# Tuning a minibinder against a response regulator domain

The target is a response regulatory domain-containing protein from unclassified Ignavibacteria.

Target sequence: MNILIVDDSPQIRINLKKFLSEIKGINVSGEAESSGDAVELINKIKPELIILDVELKNSSGFDVLKYVKKNMHSIVIMFTNHSSGYKNKAQAERADFFFDKTTELDKLLTTIKDLI

Starting binder sequence: SIYELIEELEEAESFEEAIEILEELKEILEEEPELFSEEIKRKILRVGWSKAMQLLKENKDDPEAYELNNRAMDILPKFLQ

Predicted structure:
């Protein structure tokens, strides 16, 4: 299962990759810091799953979510801070899953394992 | 006890303290893995990750904090198995 990580924090992406490397059957195929870069990579690598932050470099993860839901079949897991403020919009925009970046790593990892 | 260590991890005020607790938890995992239910392992992952995120945020201008985070993140994923 090919995964794209979209988050504007290099340290968050480093940390996530350390956890994901312990899960058999997945591969982190790319990383992006902005919605524009994410869309370019999505078209190139056609990831099966996208871990997506809302607050990106000079852009919004909701733009990536809208693009994917219109054009792709990728599973989108929103993984973001201040999740209570974004949850209704993420639901309305049809995110597949939505987890808090600070408090819900365990749910993210369990969900990914179940999707393999 | 493992529960006391998890509580101490949740209350840790530095990366050094958190790493010491994580190393102790890892040592117990290696010697007595049967003590770690899936629920306990998920709690360690949740608490450890949240603590690291908190400490990085509080120390965002300290380069040493990022190195200490990397050390913590070398230990914490062992509880994913």

All structures and binding changes described here are computational predictions, not experimental observations.

## Trial 1: F15L

Computed against the starting design, F15L is flat for binding. Position 15, in the binder's second helix, makes no lasting contact with the target as either phenylalanine or leucine. A few contacts shift elsewhere with no net effect, and the starting design remains the incumbent.

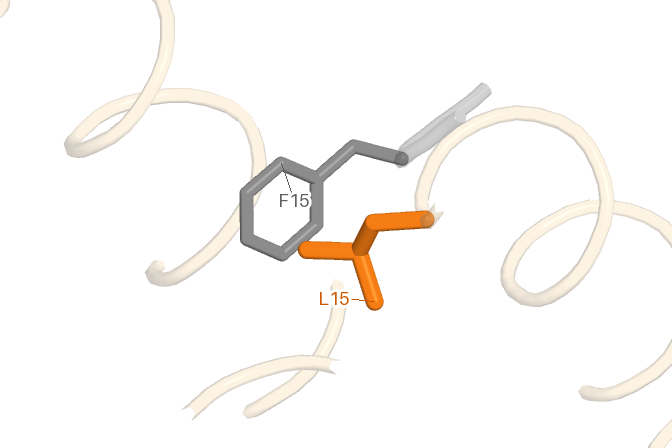
F15L, with no target residue near enough to draw; close-ups show the old side chain in gray, the new in orange and target residues in blue. Here and below, any dashes link polar atoms that lie close in one sampled model; the discussion ignores those that don't recur across predictions.

## Trial 2: L45F

The L45F mutant looks like a large step backward in predicted binding. The original leucine, in the binder's third helix, rests against target F19. With phenylalanine there, the complex can no longer be modelled reliably. A rigid aromatic ring may be too bulky for the site, though no dependable structure is available to show a clash. Leucine stays.

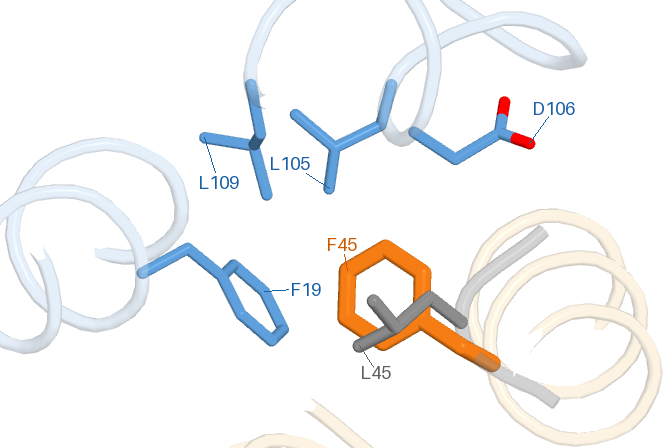
L45F beside target F19, L105, D106 and L109.

## Trial 3: L45I

The short version for L45I: likely better binding. Isoleucine keeps the contact with target F19 and adds one with target L105. It is as large and as hydrophobic as leucine but branches nearer the backbone, so the gain probably comes from a better match in shape to this nonpolar patch. The mutant becomes the incumbent.

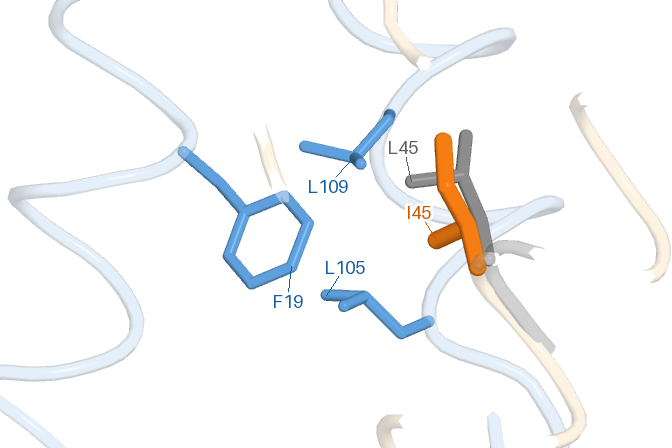
L45I beside target F19, L105 and L109.

## Trial 4: N70G+L76Q+P77R

For binding to the target, N70G+L76Q+P77R is predicted to be very harmful. All three positions lie in the binder's fourth helix. Glycine gives up the hydrogen bond from N70 to target Q11, and Q76 puts a polar amide where leucine met target F19. R77 retains proline's contacts with target K18 and F19, adding hydrogen bonds to S21 and the K18 backbone and a salt bridge to E22.

Meanwhile, binder I45 loses target F19, and binder W49 and S50 lose target T102. The new polar bonds apparently cannot offset these losses, and the mutations are dropped.

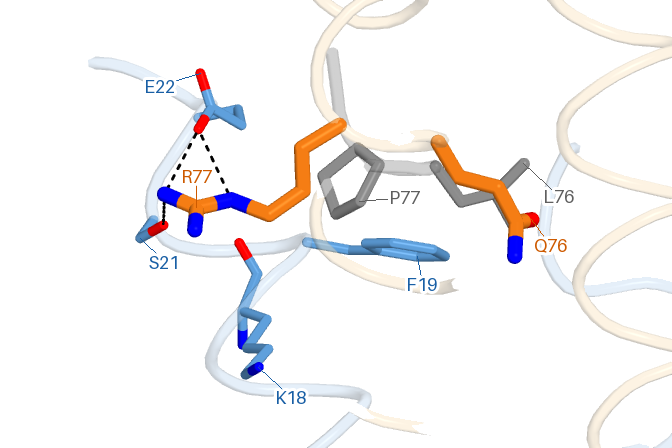
P77R and L76Q beside target K18, F19, S21 and E22.

## Trial 5: R46A+N70I+L80T

Predicted affinity for the R46A+N70I+L80T variant goes down. Alanine removes the salt bridge from binder R46 to target D106. Isoleucine at 70 forfeits hydrogen bonds to target Q11 and K18. Threonine at 80, near the binder's C-terminus, still meets target F19 but falls short of E22 and L109. Each mutation gives something up, so none can be singled out. The incumbent stands.

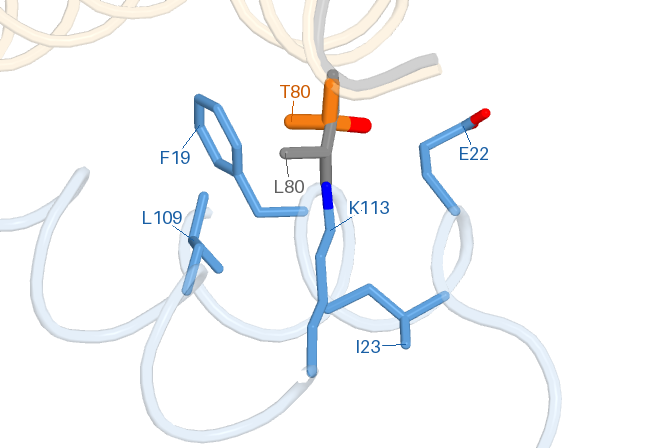
L80T beside target F19, E22, I23, L109 and K113.

## Trial 6: R46K+Y66F+P77Y

Computed against the incumbent, R46K+Y66F+P77Y is strongly negative for binding. Lysine keeps the charge at 46 but loses target D106 and only grazes T103, suggesting that arginine's reach and forked tip matter. F66 meets target Q11 as tyrosine did. Y77 gains a hydrogen bond to target E22 but leaves F19, while binder L80 loses target L109 and K113. Any of these losses could contribute, and the variant is set aside.

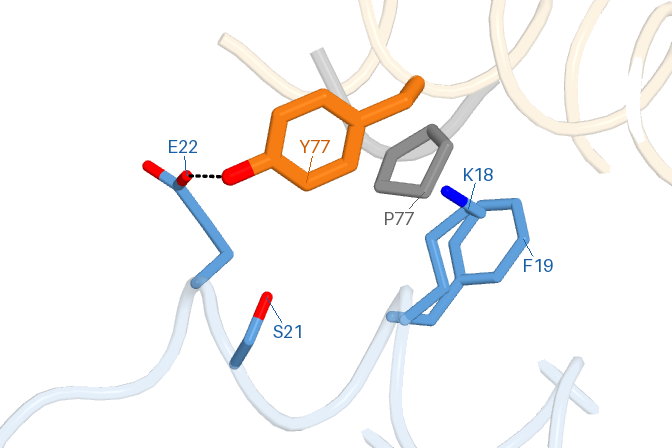
P77Y beside target K18, F19, S21 and E22.

## Trial 7: M53T+L56F+L76N

In the model, the M53T+L56F+L76N mutant looks like a step backward. In the binder's third helix, the short T53 loses methionine's contact with target I12, while F56 settles against target Q11, which leucine only brushed. N76 still meets target F19, but an amide is a poorer nonpolar partner for that ring than leucine and may be part of the cost. A new salt bridge from binder K78 to target E22 does not rescue the variant, which is dropped.

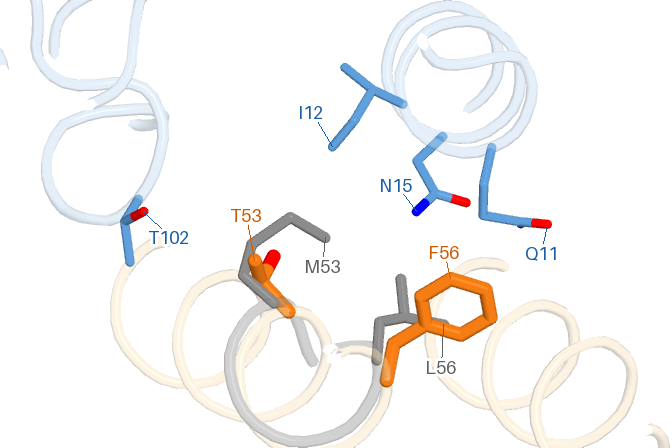
M53T and L56F beside target Q11, I12, N15 and T102.

## Trial 8: N69S+N70Q+P77M

The short version for N69S+N70Q+P77M: likely much worse binding. S69 hydrogen-bonds to target N15, as asparagine did, and also to Q11. The longer Q70 trades hydrogen bonds with target Q11 and K18 for packing against I14 and K18, and M77 extends to target E22.

As in trial 4, binder I45 loses target F19, and binder W49 and S50 lose target T102. Changes in the fourth helix may therefore disturb how the third is seated. The incumbent is retained.

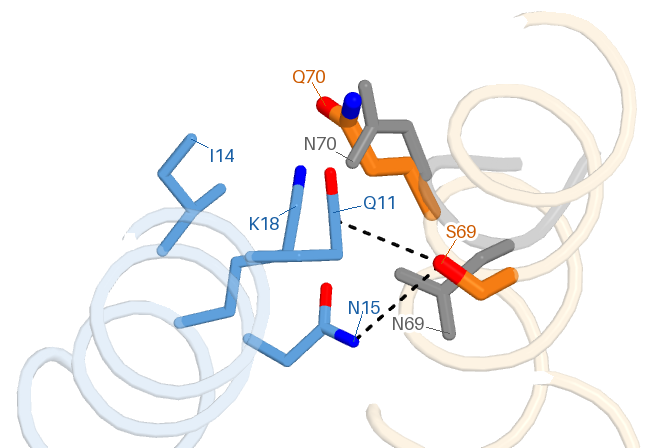
N70Q and N69S beside target Q11, I14, N15 and K18.

## Trial 9: R46N+W49L+M73T

For binding to the target, R46N+W49L+M73T is expected to be severely harmful, and no trustworthy complex emerges. In the incumbent, W49 nestles among target N15, L16, F19, F79, T102 and L105 and hydrogen-bonds to the K101 backbone. Leucine can supply neither that broad surface nor that side-chain bond. However, the variant also removes the charge facing target D106 and shortens the methionine lying over target N15 and F19, so the tryptophan's share is uncertain. All three original residues stay.

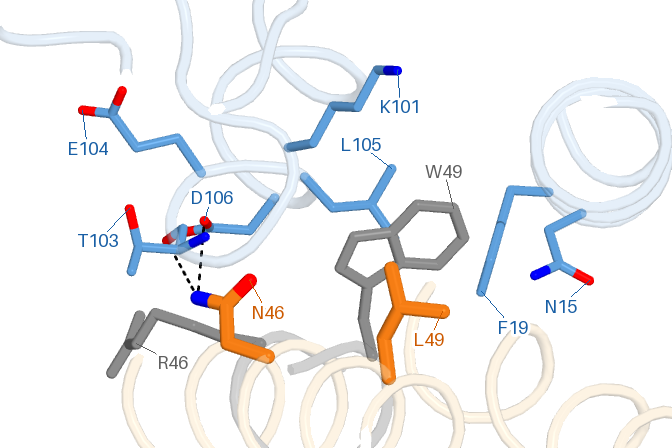
W49L and R46N beside target N15, F19, K101, L105 and D106.

## Trial 10: I45T

Predicted affinity for the I45T variant goes sharply down. Threonine touches the same target residues as isoleucine, F19 and L105, so the contacts alone do not explain the fall. It shares isoleucine's branching but is smaller and carries a hydroxyl, which is probably costly to bury against nonpolar groups. With the earlier trials, this suggests that position 45 needs both the right shape and a hydrocarbon surface. Isoleucine stays.

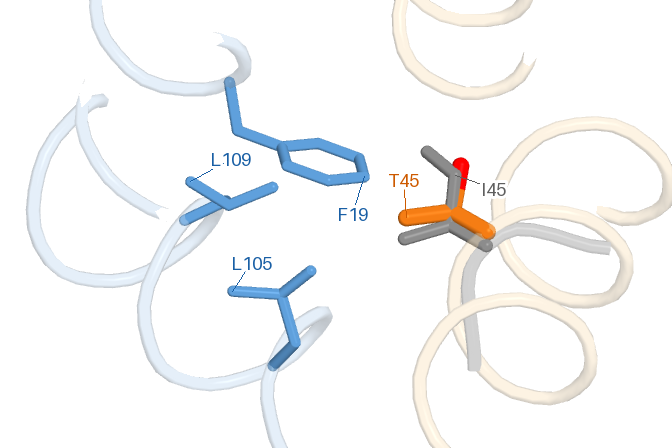
I45T beside target F19, L105 and L109.

## Trial 11: W49F+S50Q+D74E

Computed against the incumbent, W49F+S50Q+D74E is heavily negative for binding. F49 keeps target N15, F19 and L105 but loses L16, F79 and T102, and it lacks the ring NH needed to bond with the K101 backbone. Q50 gives up serine's hydrogen bond to the target's T102 backbone, and E74 loses aspartate's salt bridge to target K18. The smaller ring is a plausible main cause, although it is not tested alone. The variant is discarded.

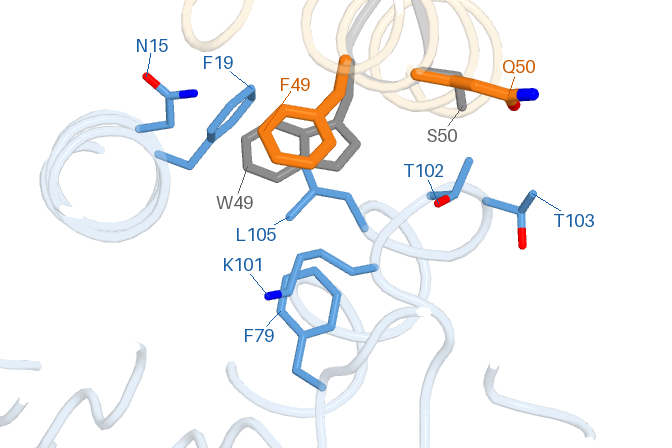
W49F and S50Q beside target N15, F19, F79, K101, T102 and L105.

## Trial 12: L56A+N69H+D74L

The L56A+N69H+D74L mutant looks like a setback for predicted binding. A56 loses only glancing contacts, and H69 preserves asparagine's hydrogen bond to target N15. The clearest chemical loss is at 74, where leucine cannot pair with the charge of target K18. Binder W49 also shifts from target L16 and F79 toward I12, so the damage may extend beyond the salt bridge. The incumbent stands.

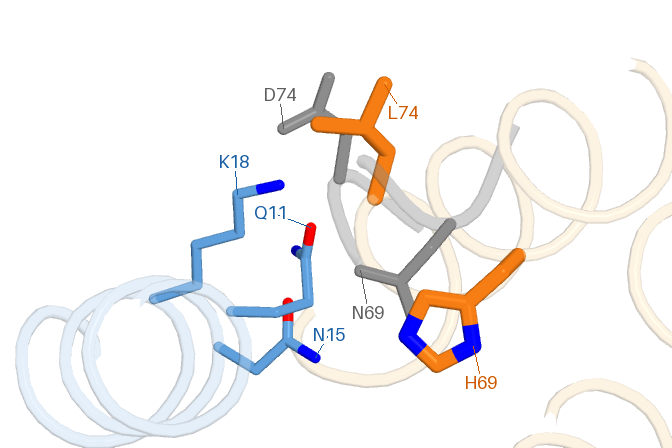
N69H and D74L beside target Q11, N15 and K18.

## Trial 13: I45L+D74E+Q81L

The short version for I45L+D74E+Q81L: likely worse binding. Restoring leucine at 45 removes the contact with target L105, reversing trial 3, which may be enough to explain the decline. E74 keeps the salt bridge to target K18 this time. At the binder's last position, L81 exchanges glutamine's hydrogen bond to target E22 for a backbone bond to K113. None of the three is kept.

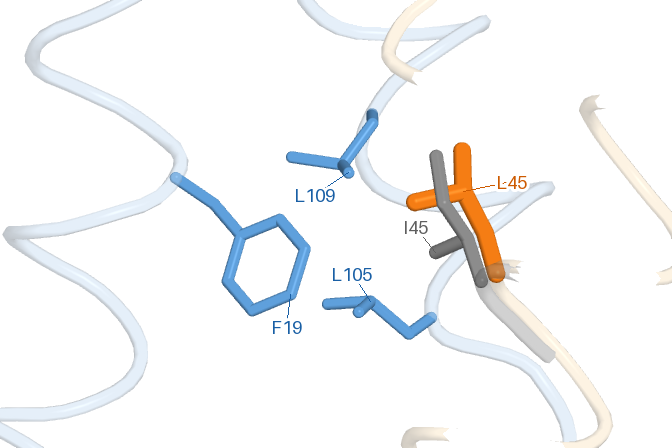
I45L beside target F19, L105 and L109.

## Trial 14: P77V

For binding to the target, P77V is predicted to be inconsequential. Valine, compact and nonpolar like proline, lies against the same target residues, K18 and F19. Elsewhere, binder M73 gains target K18, while binder I45 loses target F19 and binder L80 loses its backbone bond to target K113. Proline's ring seems dispensable, but with no clear gain the incumbent remains.

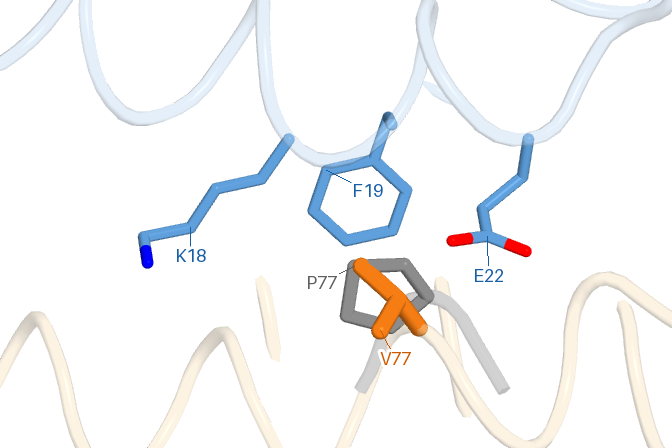
P77V beside target K18, F19 and E22.

## Trial 15: N70D

Predicted affinity for the N70D variant stays about the same. Aspartate preserves asparagine's hydrogen bonds to target Q11 and K18 and adds a salt bridge to K18. That lysine already pairs with binder D74, and a second ion pair may barely repay the cost of stripping water from the new charge. Asparagine stays.

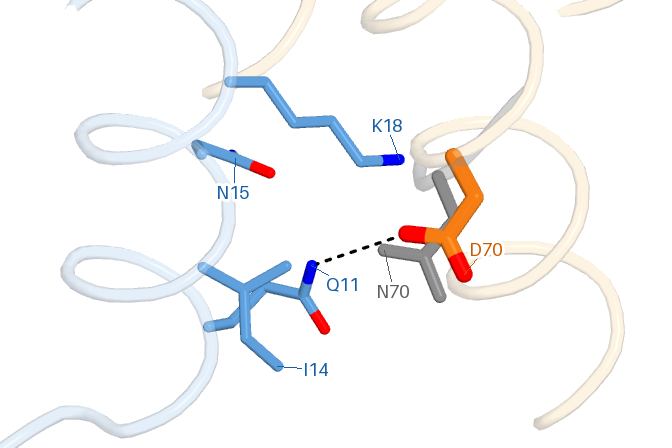
N70D beside target Q11, I14, N15 and K18.

## Trial 16: S50G+P77V+L80V

Computed against the incumbent, S50G+P77V+L80V is positive for binding. Glycine gives up serine's hydrogen bond to the target's T102 backbone. V77 meets target E22 as well as K18 and F19, while V80 keeps target F19 and E22 but loses L109 and the backbone bond to K113. Binder I45 shifts from target F19 toward D106.

Since P77V alone was neutral, the gain presumably involves the other mutations or the combination. Smaller side chains may let the helices settle more comfortably, though the contacts do not establish this. The variant becomes the incumbent.

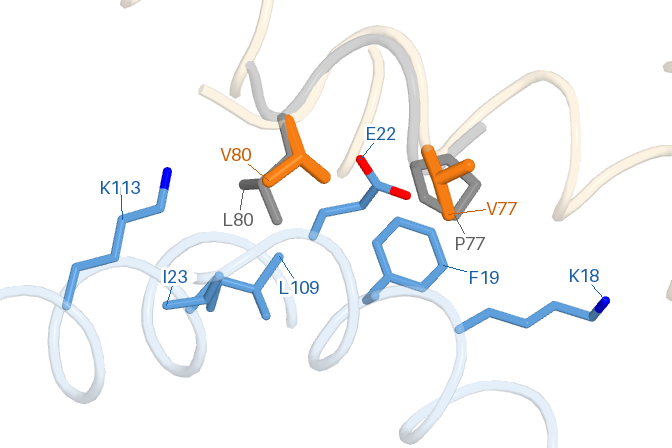
L80V and P77V beside target K18, F19, E22, I23, L109 and K113.

## Trial 17: M73E

The M73E mutant looks like a wash in the predictions. Methionine lies across target N15, K18 and F19, whereas glutamate keeps only N15. Binder M53 and N70 pick up contacts with target K101 and K18, respectively, which may compensate. Position 73 appears more forgiving than its contacts suggest, but methionine stays.

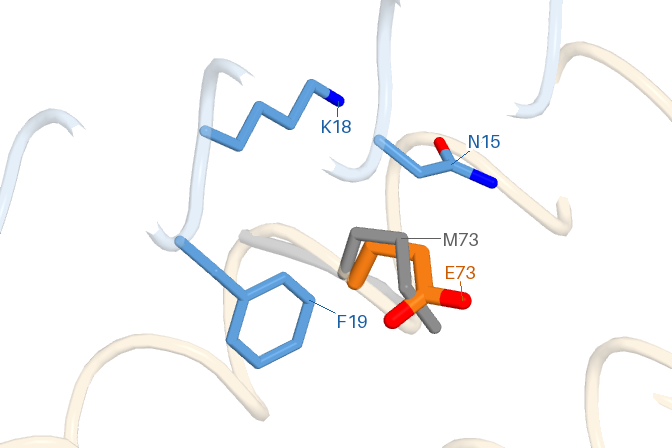
M73E beside target N15, K18 and F19.

## Trial 18: L9V+M53N+Q81N

The short version for L9V+M53N+Q81N: likely better binding. Position 9, in the binder's first helix, is out of contact with the target before and after. N53 abandons methionine's packing against target I12 and T102 and only skims I12 and N15. N81 forms a hydrogen bond to the target's E22 backbone, where glutamine had merely brushed K113. That bond could help secure the binder's tail, but no mutation is isolated. All three pass into the new incumbent.

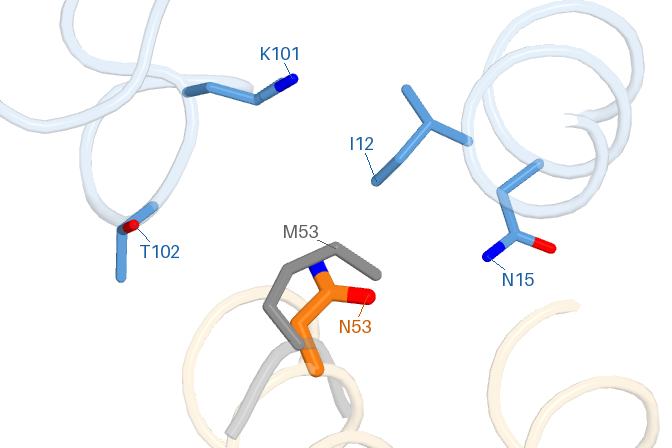
M53N beside target I12, N15, K101 and T102.

## Trial 19: I45Y+N69M+M73K

For binding to the target, I45Y+N69M+M73K is predicted to be very harmful, leaving no credible bound arrangement. Tyrosine puts an aromatic ring where isoleucine fitted against target L105, D106 and L109, echoing L45F. Methionine cannot reproduce the hydrogen bond from N69 to target N15, and K73 brings a positive charge near target K18. Crowding at 45 is a reasonable suspect, though all three may contribute. The incumbent stands.

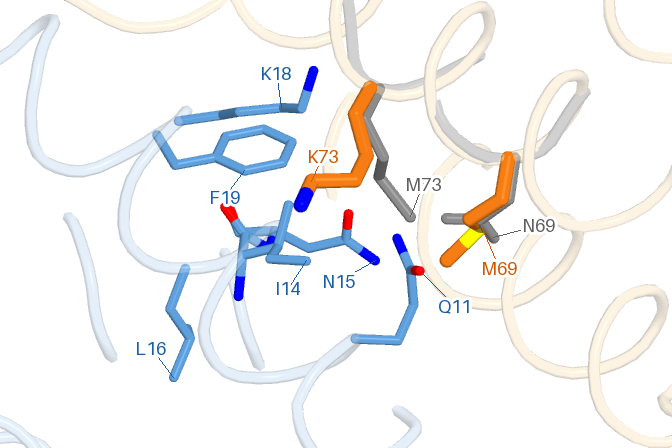
M73K and N69M beside target N15, K18 and F19, with the variant laid onto the earlier design's pose.

## The resulting design

The best design overall comes from trial 18 and carries L9V+L45I+S50G+M53N+P77V+L80V+Q81N. It is predicted to bind far better than the starting design, and its interface is modelled with confidence.

Final binder sequence: SIYELIEEVEEAESFEEAIEILEELKEILEEEPELFSEEIKRKIIRVGWGKANQLLKENKDDPEAYELNNRAMDILVKFVN

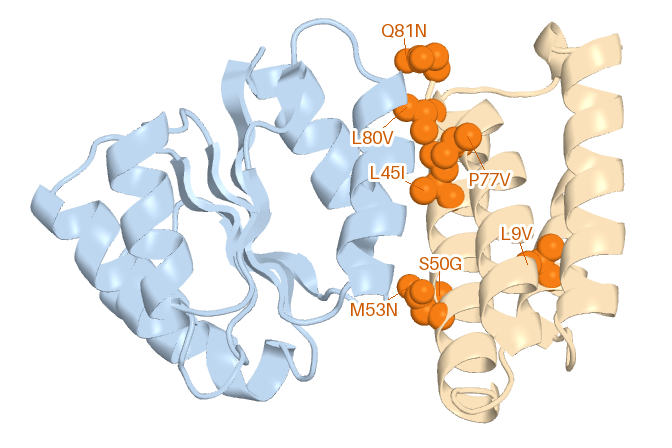
The whole final complex, with the target in pale blue, the binder in pale orange and side chains that differ from the start as orange spheres.

## What this target wants from a binder

The predictions favor a closely fitted hydrophobic core around target F19 and L105. The firmest evidence is at binder position 45, where isoleucine beats leucine, and both phenylalanine and threonine fare much worse. Binder W49 appears to be the central anchor, combining a broad ring with a hydrogen bond to the target's K101 backbone, although its replacements were tested only alongside other mutations.

Along the fourth helix, the predictions favor nonpolar side chains over target F19: L76 and the compact V77 and V80. M73 joins them but tolerates glutamate. Small residues at 50 and 53 are compatible with improved predicted binding.

Around this core, the favored binder pairs R46 with target D106 and D74 with target K18. Its N69, N70 and N81 hydrogen-bond to target N15, Q11 and the E22 backbone, respectively, and aspartate serves about as well at 70.

The predictions argue against aromatic or polar residues at 45 and, less directly, against shrinking W49, replacing R46, making 76 polar or placing a large side chain at 77. They give little reason to add salt bridges for their own sake, and favor preserving the fit of the core first.